Client: The target is a Rieske domain-containing protein from a Pelagibacterales bacterium.

Target sequence: MVNSNSNIYKGYNQAKPVGYDKEISHTNFGTPGGEYLRRYWHPVALTSEVSTTPLQIKILGEDLVIFKTTKNKIGLVHKNCPHRRASLVYGKCETNGIRCCYHGWLFSPDGEILETPGEDPDSKQAEQVRKKFKLGAYPIKEFNGIVFAYMGPPEKIPHFLIMMRMKFQIL

Starting antibody Fv: VH: EVQLQQSGAELVRPGASVKLSCTASGFDINRYSIHWVKQRPEQGLEWIGRINIATDDIEYDPSFQGKATITADTSSNTAYLELSSLTSEDTAVYYCTRSGGFSRRPFAYWGQGTSVTVSS VL: DIQMTQSPASLSASVGETVTITCRASGNIYFFLAWYQQKQGKSPQLLVYNADDLADGVPSRFSGSGSGTQYSLKINSLQPEDFGSYYCQHHLVSTSWTFGGGTKLEVK

Consultant: Every structure and outcome here comes from prediction, not measurement.

Client: What does H:p.Ala108Asp do in CDR-H3?

Consultant: It is predicted to be helpful and enters the working design. Neither side chain keeps a contact with the target, so any effect is presumably indirect, though L:Phe32 newly rests against target Leu114. Numbering is sequential along each chain; H: and L: mark the heavy and light chains, and unprefixed residues are the target's.

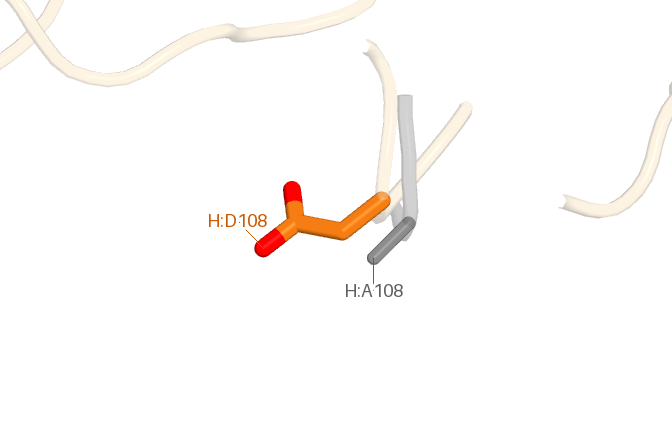
H:p.Ala108Asp, with no target residue near enough to draw; close-ups show old side chains gray, new ones orange and target residues blue. Each close-up shows one of several predicted models, with close polar atoms joined by dashes; the text counts only contacts that most of the models share.

Client: And H:p.Phe102Met, in the same loop?

Consultant: It scores level with the working design and is not adopted. The ring lies against Pro139 and Ile157, while methionine reaches Pro154 instead. One hydrophobic contact seems able to replace another here.

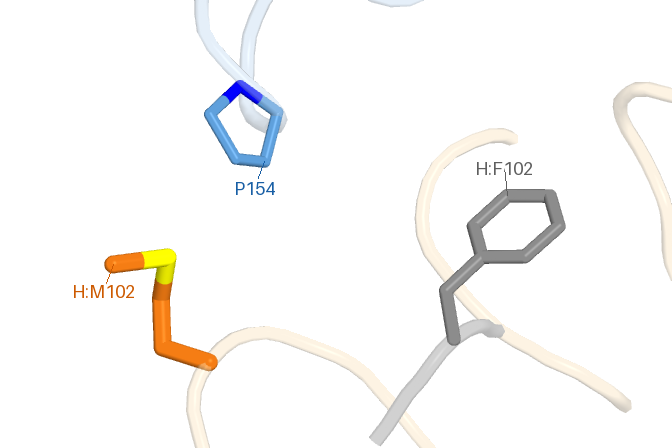
H:p.Phe102Met beside Pro154, with the old binder overlaid on the new pose.

Client: What about H:p.Asn30Asp + H:p.Arg31Asp + H:p.Ala54Thr?

Consultant: The combination is predicted to be very harmful, and no reliable binding pose emerges. In the working design, H:Asn30 and H:Arg31 of CDR-H1 hydrogen-bond to the backbones of Ile157 and Glu155, respectively, while H:Ala54 of CDR-H2 pairs its backbone with that of Phe160. All three substitutions disturb one stretch of the interface, so the blame cannot be divided.

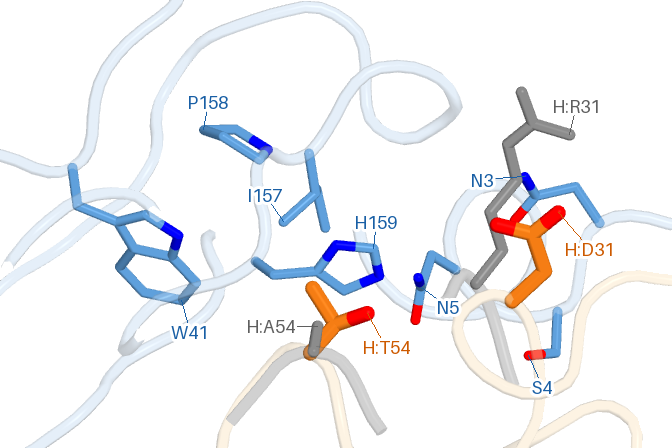
H:p.Ala54Thr and H:p.Arg31Asp near Asn5, Trp41, Ile157 and His159.

Client: How does L:p.Ser94Lys fare in CDR-L3?

Consultant: It scores far below the working design, with no dependable pose. The serine sits against Lys73, so a lysine would plausibly bring two positive charges together.

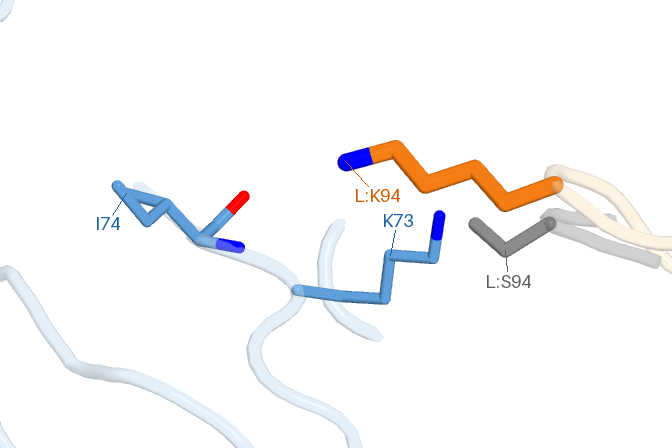
L:p.Ser94Lys near Lys73 and Ile74, with the variant overlaid on the earlier pose.

Client: And H:p.Arg31Trp + H:p.Ala54Leu + L:p.Phe31Trp?

Consultant: These are predicted to be severely harmful together, leaving the pose uncertain. The original residues touch Glu155, Ile157 and the Pro121/Arg130 patch, respectively. Each replacement is bulkier, so crowding is possible, but no single cause is isolated.

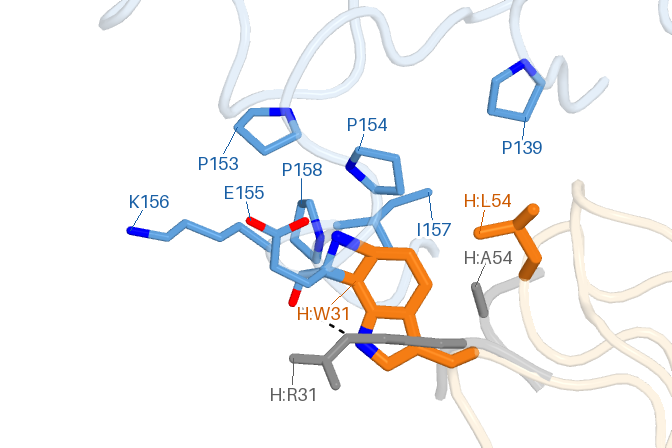
H:p.Arg31Trp and H:p.Ala54Leu near Pro139, Pro154, Glu155 and Ile157.

Client: What happens with H:p.Asn30Asp alone?

Consultant: It scores far below the working design. Asparagine hydrogen-bonds to the Ile157 backbone and leans on His159; aspartate holds neither contact. The likely reason is that an amide can donate a hydrogen bond and a carboxylate cannot. H:Arg31 also shifts from Glu155 to Ile157, and H:Thr55 loses its packing against Lys141.

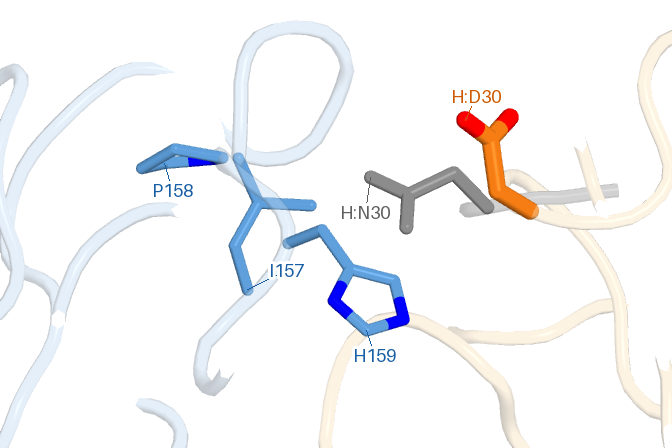
H:p.Asn30Asp beside Ile157, Pro158 and His159.

Client: What about L:p.Phe31His in CDR-L1?

Consultant: This one is predicted to be helpful and joins the working design. Phenylalanine rests against Pro121 and Arg130, whereas histidine only grazes Ile113. A smaller, more polar ring may suit this partly charged surface, but the contacts do not explain the gain.

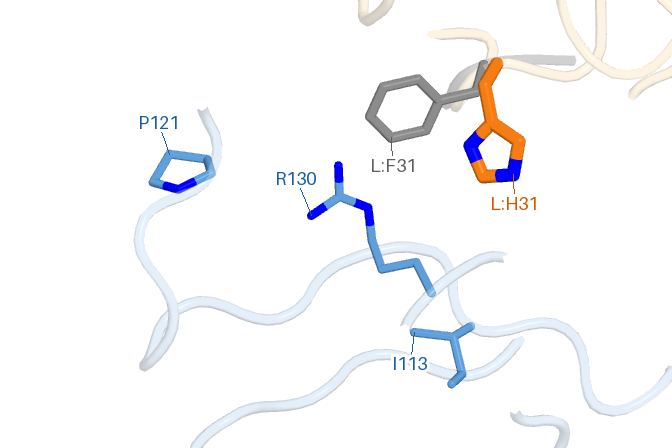
L:p.Phe31His with Ile113, Pro121 and Arg130.

Client: And H:p.Ala54Ser?

Consultant: It is predicted to be very harmful. Serine keeps both the contact with Ile157 and the backbone bond to Phe160, so the contacts offer no explanation. Perhaps a hydroxyl is poorly accommodated beside the hydrophobic isoleucine.

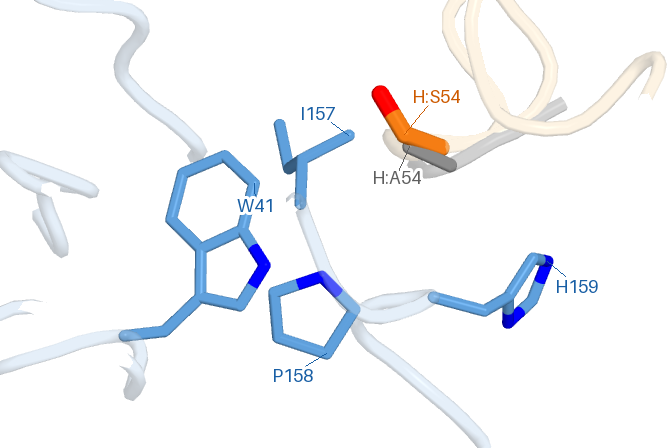
H:p.Ala54Ser among Trp41, Ile157, Pro158 and His159.

Client: How about H:p.Asp28Gly + H:p.Arg31Tyr + H:p.Asp56Gln?

Consultant: The set scores far below the working design. H:Gly28 gives up a faint touch on Glu155, H:Tyr31 covers Pro154 as well as Glu155, and H:Gln56 keeps the hydrogen bond to His159 while adding contact with Leu161. However, H:Ile53 loses its backbone bond to His159, and H:Thr55 its packing against Lys141. The added surface may come at the cost of how CDR-H2 is seated.

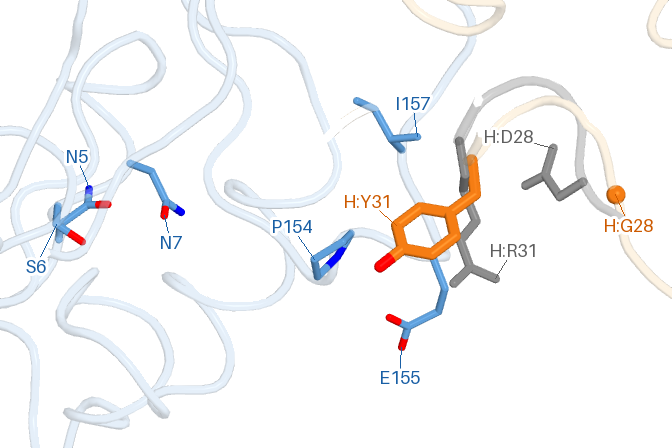
H:p.Arg31Tyr and H:p.Asp28Gly near Asn7, Pro154, Glu155 and Ile157.

Client: What does H:p.Arg104Gln do in CDR-H3?

Consultant: It is predicted to be harmless, with no gain, so arginine stays. Arginine forms a salt bridge with Asp110, hydrogen-bonds to Ser108 and lies against Glu112; glutamine merely brushes Asp110. Those interactions appear dispensable, perhaps because water competes well for them.

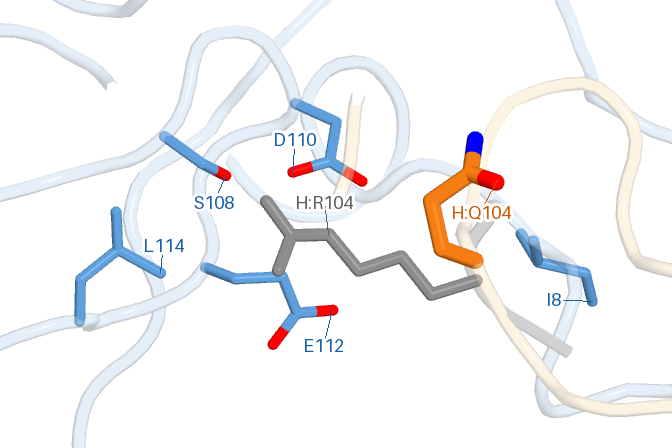
H:p.Arg104Gln with Ile8, Ser108, Asp110 and Glu112.

Client: And H:p.Ser103Ile + L:p.Tyr30Trp + L:p.Asn50Tyr?

Consultant: Together they score far below the working design. H:Ile103 and L:Tyr50 reach Ile8 and Arg130, respectively, from positions that had no lasting contact. L:Trp30 retains the tyrosine's contacts with Leu114 and Glu115, adding Asn96 and a hydrogen bond to the Leu114 backbone. These richer contacts leave the drop unexplained.

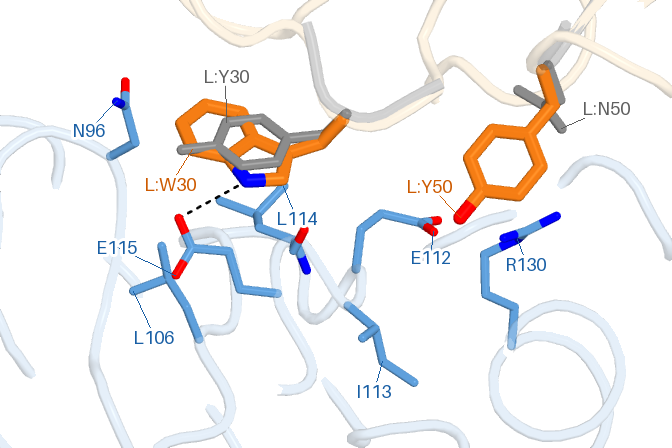
L:p.Tyr30Trp and L:p.Asn50Tyr near Asn96, Leu114, Glu115 and Arg130.

Client: What about H:p.Gly101Leu + L:p.Phe32Lys + L:p.Ser94Asp?

Consultant: The trio is predicted to be helpful, and all three are carried forward. H:Leu101 meets Tyr9, where glycine had no stable contact. L:Lys32 trades the ring's packing against Glu112 and Leu114 for a salt bridge with Glu112, which H:Arg104 now also bridges. L:Asp94 settles against Lys73, which serine by now only skims. Matching charges is a plausible reason, consistent with the earlier result for L:Lys94, though no substitution can take sole credit.

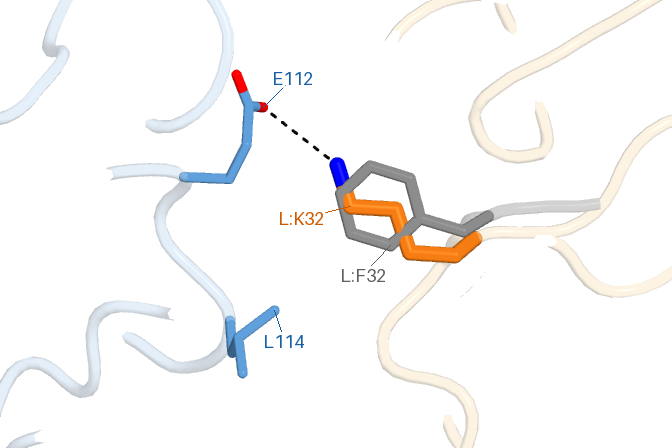
L:p.Phe32Lys beside Glu112 and Leu114.

Client: How does H:p.Ile53Val + H:p.Arg104Asn + L:p.Asp52Asn fare?

Consultant: It scores above the working design and replaces it. H:Val53 preserves the backbone bond to His159. H:Asn104 exchanges arginine's salt bridge to Glu112, and its contacts with Ser6, Ile8, Tyr9 and Asp110, for hydrogen bonds to Asn7 and Glu112. In CDR-L2, L:Asn52 removes a negative charge near Glu127 but forfeits a salt bridge to Lys131. H:Leu101 also leaves Tyr9. Reduced repulsion and the new hydrogen bonds may both contribute; this step cannot separate them.

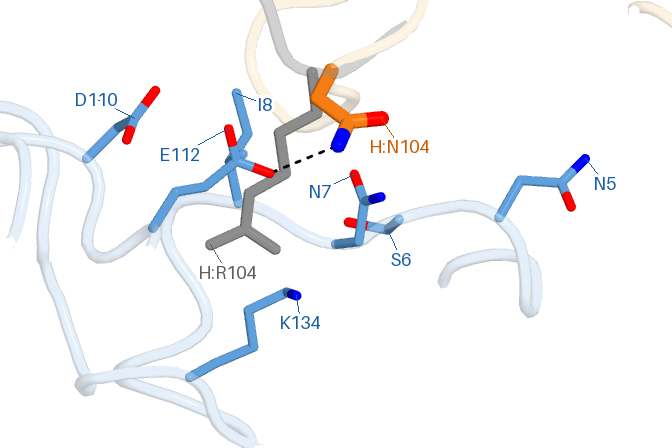
H:p.Arg104Asn near Ser6, Asn7, Asp110 and Glu112.

Client: And L:p.Asp53Tyr, also in CDR-L2?

Consultant: It is predicted to be harmless but no better, and is left out. Aspartate forms a salt bridge with Lys131 while sitting near the like-charged Glu127. Tyrosine drops both and lies along Lys131, so the gains and losses may cancel.

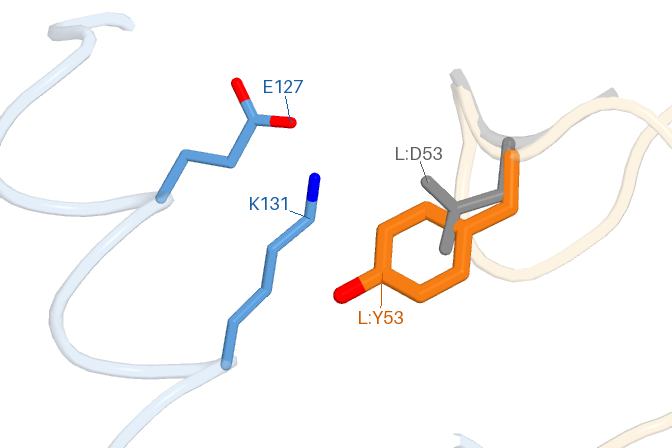
L:p.Asp53Tyr with Glu127 and Lys131.

Client: What about H:p.Asn30Ser + H:p.Arg31Asp + H:p.Ala54Thr?

Consultant: The group is predicted to be very harmful. H:Ser30 loses the hydrogen bond to Ile157 and the contact with His159. H:Asp31 leaves Glu155 for hydrogen bonds to Asn7, Lys156 and Ile157, while H:Thr54 keeps alanine's contacts and adds Trp41. No cause is isolated, but H:Asn30 and H:Ala54 have each already proved sensitive alone.

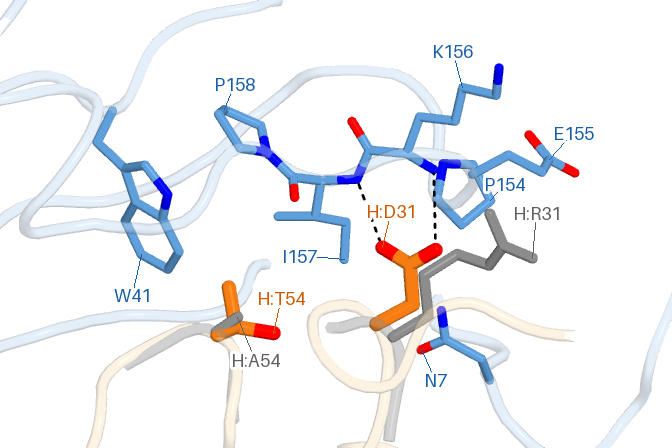
H:p.Ala54Thr and H:p.Arg31Asp near Asn7, Trp41, Lys156 and Ile157.

Client: Which design comes out best overall?

Consultant: The working design from the thirteenth step, which scores far above the start and has a confidently predicted interface. It carries H:p.Ile53Val + H:p.Gly101Leu + H:p.Arg104Asn + H:p.Ala108Asp + L:p.Phe31His + L:p.Phe32Lys + L:p.Asp52Asn + L:p.Ser94Asp.

Its sequences are: VH: EVQLQQSGAELVRPGASVKLSCTASGFDINRYSIHWVKQRPEQGLEWIGRINVATDDIEYDPSFQGKATITADTSSNTAYLELSSLTSEDTAVYYCTRSGLFSNRPFDYWGQGTSVTVSS VL: DIQMTQSPASLSASVGETVTITCRASGNIYHKLAWYQQKQGKSPQLLVYNANDLADGVPSRFSGSGSGTQYSLKINSLQPEDFGSYYCQHHLVDTSWTFGGGTKLEVK

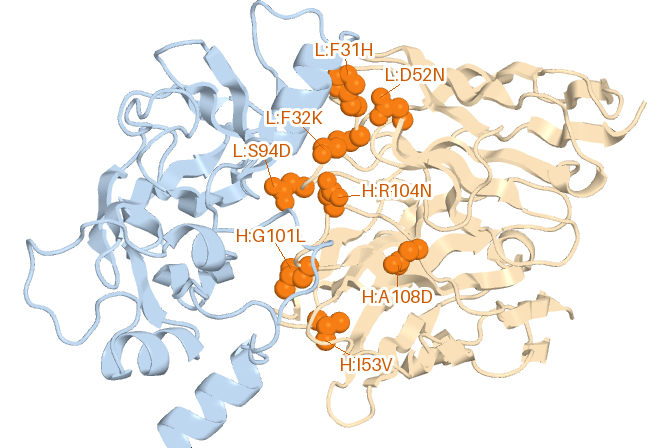
The final complex, with the target pale blue, the binder pale orange and side chains that differ from the start as orange spheres.

Client: So what does this target want from a binder?

Consultant: The predictions favor a precise heavy-chain fit along Glu155 to Phe160: a hydrogen-bond-donating amide at H:Asn30 and a small nonpolar side chain at H:Ala54. Nearby, H:Arg31 holds Glu155, H:Asp56 bonds to His159, and H:Thr55 and H:Asp57 engage Lys141. In CDR-H3, they favor a hydrophobic residue at H:102, accept a neutral amide at H:104, and prefer aspartate to alanine at H:108.

On the light chain, L:Tyr30 covers Leu114 and Glu115, and L:His31, which in the final model bonds to the Pro121 backbone, is preferred to phenylalanine. Charge matching appears useful, with L:Lys32 facing Glu112, L:Asp94 facing Lys73 and neutral L:Asn52 near Glu127, although each was kept only as part of a group.

The predictions argue against aspartate at H:30, serine at H:54 and lysine at L:94, and against adding several bulky side chains simply to make more contact.